Editing a nanobody against an anti-sigma factor antagonist

The target is an anti-sigma factor antagonist from Alphaproteobacteria.

Target sequence: MDWTEDARDGAIIAAPNGKIDESSAQDFGTKLEAAVERAAEAAAKLVVDCSGISYMSSRGLRALTLAKRKADGAGVKIMLAAPNGIVREILAISRYDKLFGVTDTVEGALAA

Starting nanobody, numbered sequentially along the chain: DVQLVESGGGLVQPGGSLRLSCAASGRSISSYATGWFRQAPGKEREFIGAINWSGRPAYYALSEKGRFTISRDNSKNTLYLQMNSLRPEDTAVYYCAAGVYAGGRGRIFVDYWGQGTLVTVSS

Computed backbone of the complex, before any changes:
């Protein structure tokens, strides 16, 4: 799993690329939590650009839950942007779309 | 869900002090960044400040630096606002908030609001 970050419009934009499966979920979680810390220090929101995520396992969802808890305590809003159809359905079935703001595009998450 | 109830508002003379309380129920206040807002008559709601899960300042937009202190007591599930050296312009409805988030572009989002408590500063 690859990871890129950018900062613009008062947000940190993290763009993981690949599968979030049992082998990559720990790395995903570690990078998410570090991004939350950077967002807190910058008084920024964290936008996770999901357009490069092809699949999300249950361990990947757990990593999102832990990052959400850290973000809530730190006062960082996390937005999930541009999930594909598979990932969007996974988020909806697991009710993660109720825990996070989910948008169709990164631009939508920035404006939110 | 968390429910928030403010208390401690009332009439106070200029130069006086007041401590507002915000009792939370449903969930632990320590799960959120929590804080205070106020709204003076005819004005927009103004962010006072917030503290994170550890009790440190989360994202201060300090309108009255040095006069107001935010604290909490996790064992009582209660957030406090200590206000000192009060002035007539501090007259407002004061709101407790939980789930206080920086939203970029200087925006602050709030998931849960209290009902508000009125503070009047007048001779």

All structures and effects of sequence changes are inferred from computer predictions, not measured.

1. Does the A33→N mutant outperform the starting design at binding? Prediction: No, it underperforms badly. In the binder's CDR1, A33 makes a backbone-to-backbone hydrogen bond with target D72, whereas the mutant cannot be placed reliably on the target. Such a close approach of the backbones may leave no room for asparagine.

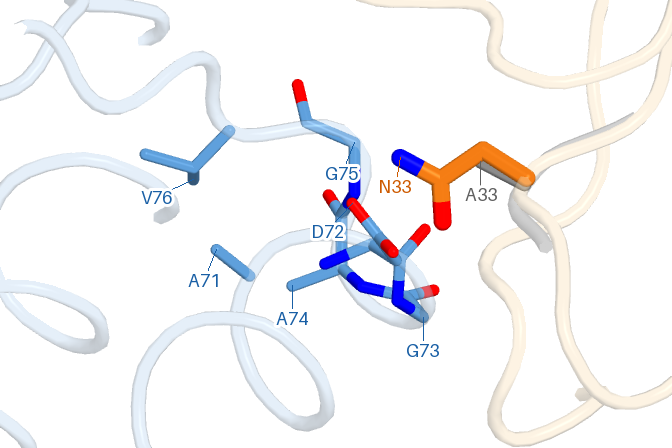
A33→N overlaid on the earlier pose near target D72 and G73, with the old side chain gray, the new one orange and target residues blue. Only one of the repeated predictions is pictured each time, with dashes for its possible hydrogen bonds; the text goes by what most predictions agree on, which may be fewer bonds.

2. What's the verdict on V100→Y? Prediction: Unfavourable, with much weaker binding. V100, in CDR3, only grazes target G75, and with tyrosine no dependable complex emerges. That faint contact explains little, though a bulky ring might distort the loop.

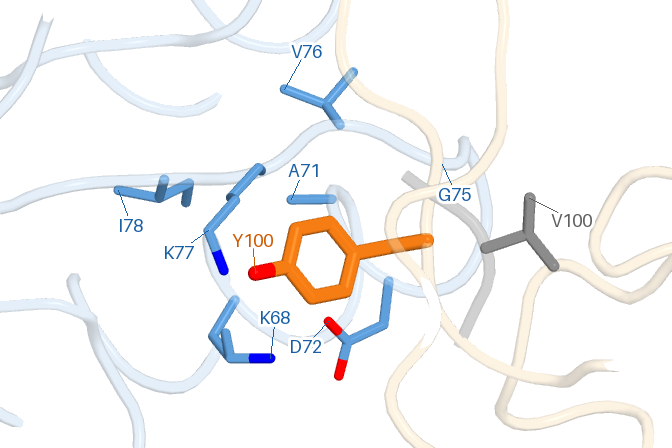
V100→Y overlaid on the earlier pose, near target D72, G75 and K77.

3. Is it true that S31→R/G104→A would leave binding unaffected? Prediction: No, binding would drop. Binder S31 lightly touches target D72 and G73, while binder G104 skims target D9, G10 and K45. The mutant's placement is uncertain. Either larger side chain could crowd its surroundings, and the starting design remains the running best.

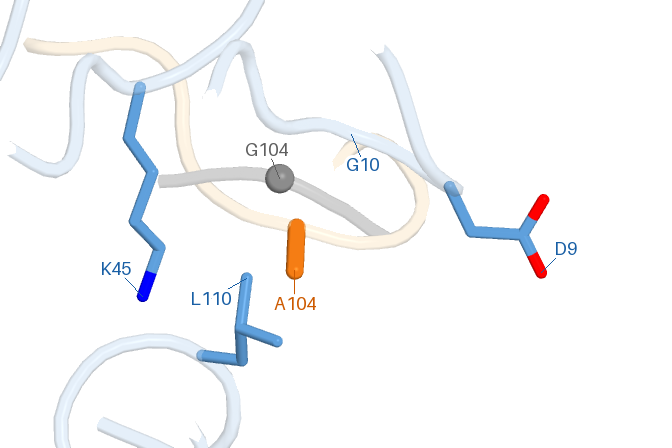
G104→A beside target D9, G10 and K45.

4. Does A102→F/F109→E confer improved recognition of the target? Prediction: Yes, recognition improves, and both edits are carried forward. Like the alanine before it, F102 rests against target A43 and forms a backbone hydrogen bond with target G75. F109 hardly reaches target K77, but E109 lies against it and forms a salt bridge. Pairing these opposite charges plausibly helps, although this mutant cannot separate the two edits.

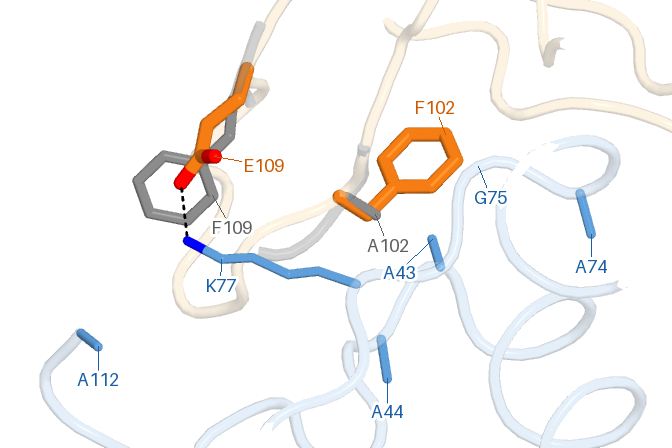
A102→F/F109→E with target A43, G75 and K77.

5. G104→L/R107→E: good idea or bad idea for binding? Prediction: Bad idea; binding drops sharply. In the running best, G104 brushes target G10 and K45, and R107 brushes target A111 and A112. The mutant has no trustworthy bound arrangement. Both mutants that replace G104 fare worse, suggesting a need for glycine's small size or flexibility, but each carries another edit, here a charge reversal.

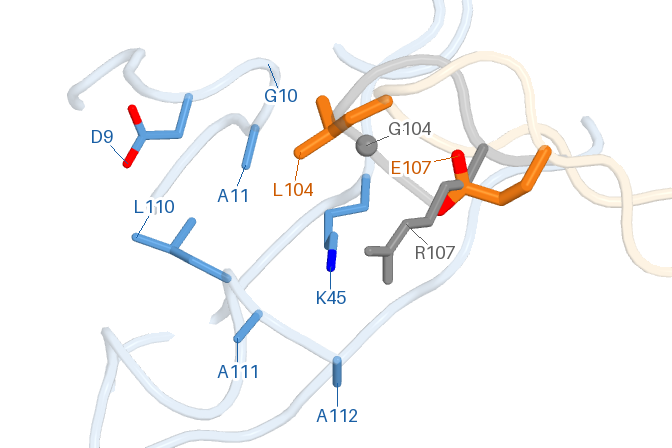
G104→L/R107→E with target G10, K45, A111 and A112.

6. Could S54→L cost the binder some of its grip? Prediction: No, the grip tightens, and this mutant becomes the running best. S54, in CDR2, has no lasting contact with the target, whereas leucine settles against target K70 and A74. The gain probably comes from covering nonpolar surface, which alanine's methyl group and lysine's hydrocarbon stem can both offer.

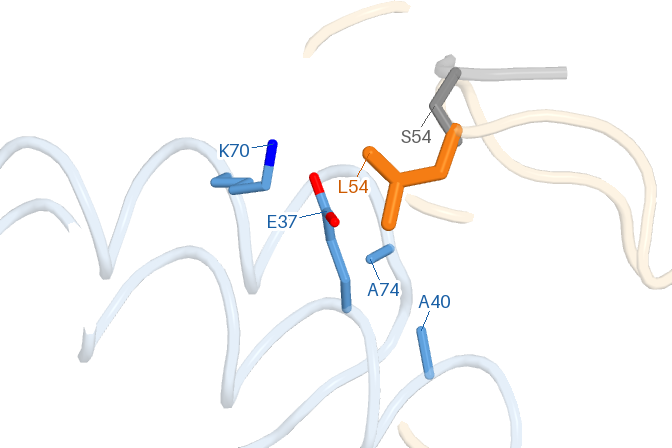
S54→L beside target K70 and A74.

7. Does the G103→L mutant outperform the running best? Prediction: Yes, it binds better, and the edit is kept. Glycine only skims target G10, A43, A44 and K45. Leucine leans on target K77, and binder E109 gains packing against that same lysine. Together they may enclose its long side chain more snugly.

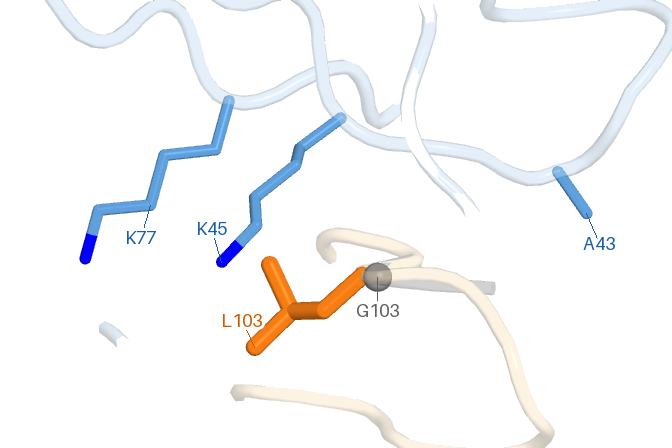
G103→L with target A43, K45 and K77.

8. What's the verdict on V100→N/L103→Q? Prediction: Unfavourable, with far weaker binding. Binder V100 sits at the edge of target G75 and binder L103 presses on target K77, but the mutant finds no convincing pose. Both edits trade a hydrophobic side chain for a polar amide, and either could be responsible.

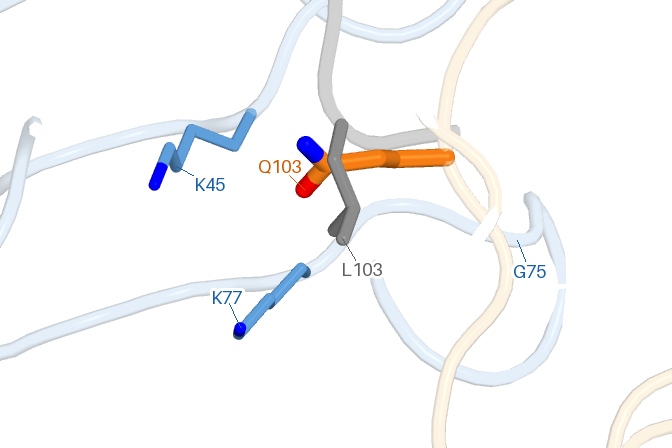
L103→Q with target K45, G75 and K77.

9. Is it true that R56→S would leave binding unaffected? Prediction: Yes, essentially unaffected, so the running best keeps R56. Serine gives up arginine's salt bridge with target E41. Hydrogen bonds from binder S31 and W53 to the backbones of target G73 and K70, respectively, also disappear. The contacts do not explain the unchanged result, but they suggest that this salt bridge is dispensable.

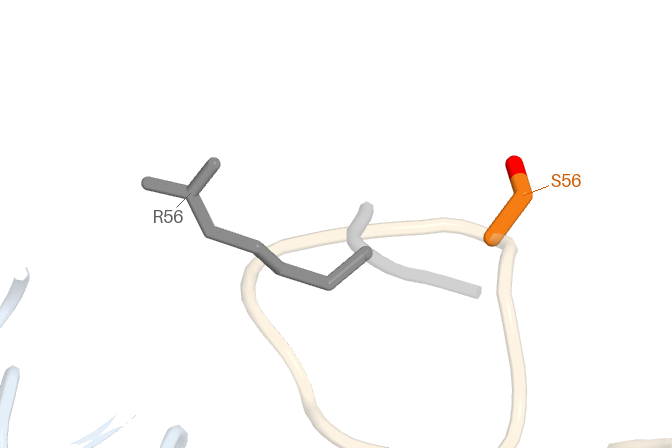
R56→S, with the old binder overlaid on the new pose and no target residue close enough to draw.

10. Does L54→N/E109→F confer improved recognition? Prediction: No, recognition worsens. Leucine's packing against target A74 dwindles to a light touch, and phenylalanine gives up the salt bridge and close packing with target K77. Binder W53 also loses its hold on target K70, and binder S31 its backbone bond to target G73. The result fits a preference for hydrophobic and acidic side chains at the respective edited positions, without isolating either.

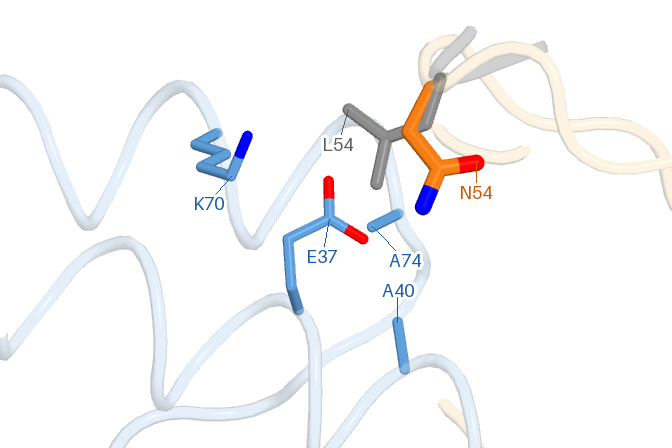
L54→N with target E37, K70 and A74.

11. V100→N alone: good idea or bad idea for binding? Prediction: Bad idea; binding falls steeply. Valine's marginal contact with target G75 gives way to a complex that cannot be modelled with confidence. This edit could account for mutant 8 by itself, leaving the effect of L103→Q unknown. Since tyrosine also fares badly here, valine's compact, branched shape may support CDR3.

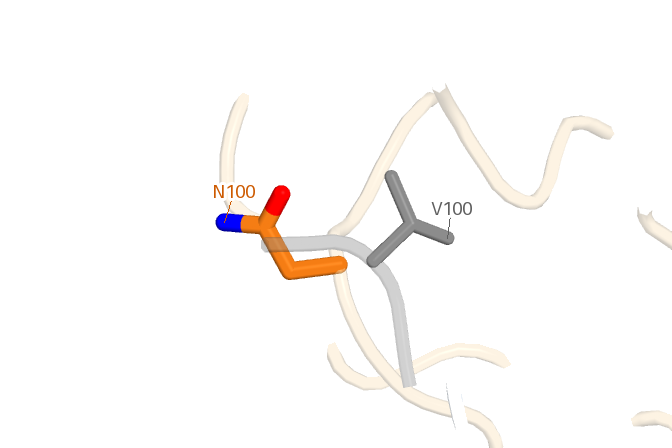
V100→N, with no target residue near enough to draw.

12. Could Y101→N cost the binder some of its grip? Prediction: Yes, the grip loosens greatly. Binder Y101 hydrogen-bonds to target D72 and lies across target D72, G75, V76 and K77. With asparagine, no reliable pose remains. The short amide probably cannot replace either the ring's broad surface or the reach of its hydroxyl.

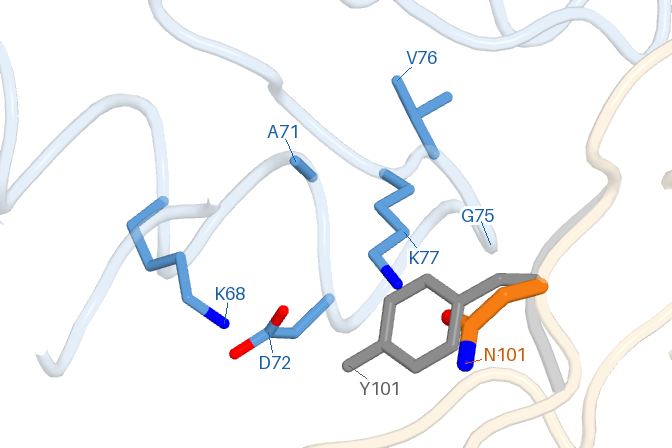
Y101→N overlaid on the earlier pose, with target D72, G75, V76 and K77.

13. Does the S31→G mutant outperform the running best at binding? Prediction: No, they perform alike, and S31 stays. Glycine preserves the backbone hydrogen bond with target G73, while binder Y32 gains packing against target D72. A bond between backbones needs no side chain, which may be why serine's can be spared.

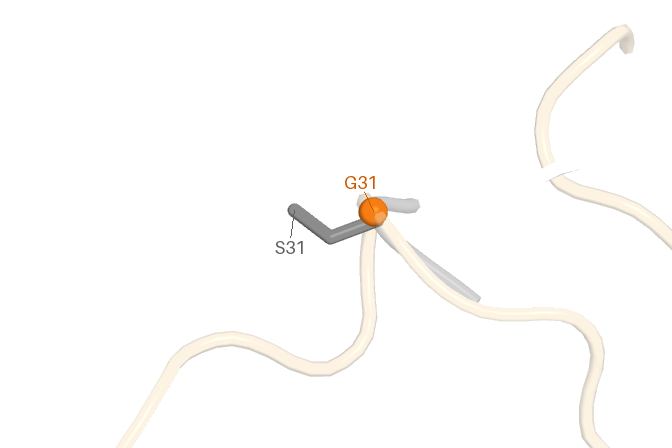
S31→G, with no target residue within drawing range.

14. What's the verdict on R105→Y/E109→W? Prediction: Unfavourable, with much weaker binding. Tyrosine lies against target D9 and G10 and hydrogen-bonds to the latter's backbone, but arginine's salt bridge with D9 is gone. Tryptophan makes no persistent contact, forfeiting the bridge to target K77, and binder R56 loses its bridge to target E41. The new contacts apparently cannot offset the lost charge pairs, though each edit's share is unknown.

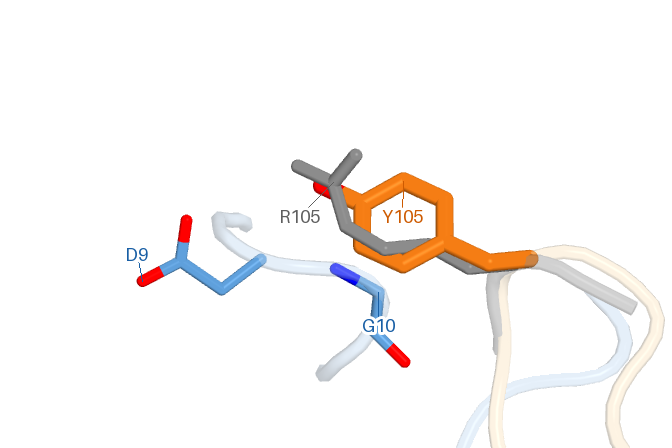
R105→Y beside target D9 and G10.

15. Is it true that Y32→D would leave binding unaffected? Prediction: No, binding would drop sharply. Binder Y32 makes only glancing contact with target D72 and G73, yet the mutant cannot be positioned with any certainty. Aspartate may be repelled by target D72, or the ring may be needed to brace the binder's loops.

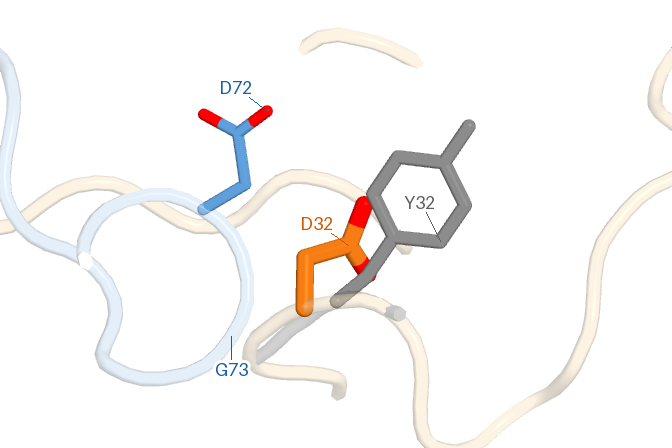
Y32→D overlaid on the earlier pose, near target D72 and G73.

16. Does S31→Y/E109→A confer improved recognition? Prediction: No, recognition worsens. Tyrosine merely brushes target R69, D72 and G73, without serine's backbone bond to G73. Alanine loses glutamate's packing and salt bridge with target K77, and binder W53 loses its hydrogen bond to target K70. Every mutant that removes E109 does worse, which suggests its charge matters, although another edit always comes along.

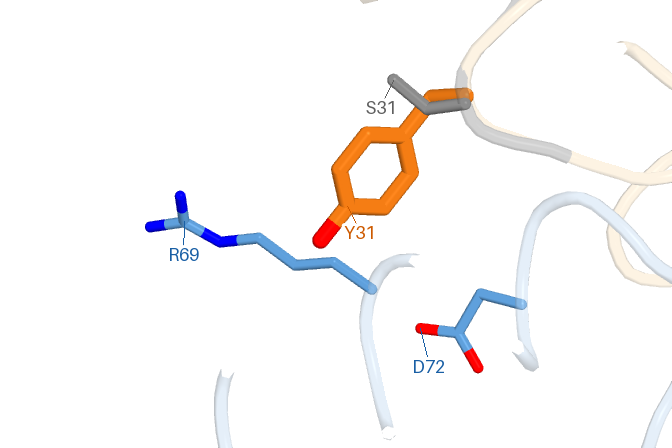
S31→Y beside target R69 and D72.

17. L103→G/I108→S: good idea or bad idea for binding? Prediction: Bad idea; binding is far weaker. Glycine removes the side chain that rests on target K77, and the mutant has no well-defined pose. Undoing the gain of mutant 7 probably contributes. Binder I108 has no regular target contact, so any cost of replacing it would presumably come through loop shape.

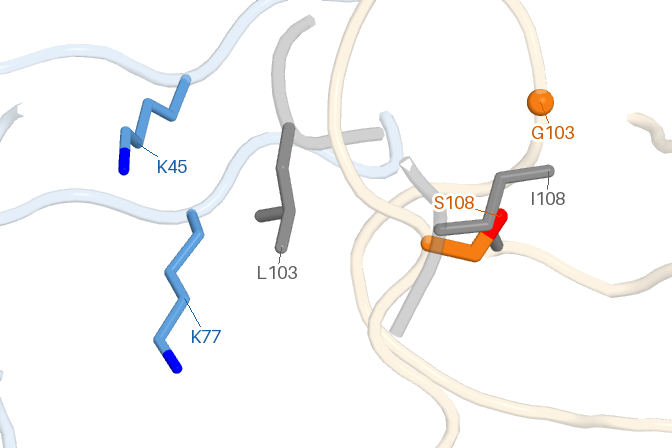
L103→G/I108→S overlaid on the earlier pose, with target K45 and K77.

The overall best is mutant 7, which carries S54→L/A102→F/G103→L/F109→E. Its interface is modelled with confidence, and it is predicted to bind far better than the starting design.

Final sequence: DVQLVESGGGLVQPGGSLRLSCAASGRSISSYATGWFRQAPGKEREFIGAINWLGRPAYYALSEKGRFTISRDNSKNTLYLQMNSLRPEDTAVYYCAAGVYFLGRGRIEVDYWGQGTLVTVSS

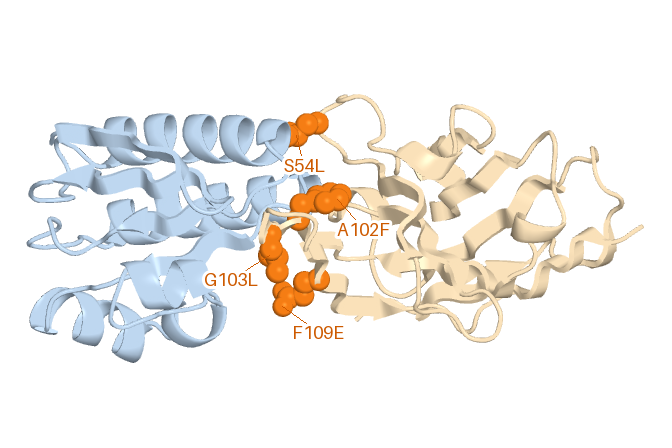
The whole final complex, with the target pale blue, the binder pale orange and the side chains that differ from the start as orange spheres.

What does this target want from a binder? The predictions favour a close fit along target residues 70 to 77. Binder S31, A33, W53 and F102 form backbone hydrogen bonds with this stretch, while Y101 lays its ring across it and hydrogen-bonds to target D72. Binder position 33 appears to need a small side chain, and position 31 accepts serine or glycine.

Around that core, the predictions favour leucine at binder position 54, against target A74, and at 103, against target K77, each supported by a single edit. They also favour an acidic residue at binder position 109 facing target K77 and a basic one at 105 facing target D9, although that evidence comes from paired edits. The salt bridge from binder R56 seems optional.

The predictions argue against asparagine at binder positions 33, 100 or 101, tyrosine at 100, aspartate at 32 and, less certainly, anything larger than glycine at 104. Binder V100 and Y32 are worth keeping even though they scarcely meet the target: sparse contact does not mean that a residue is free to change.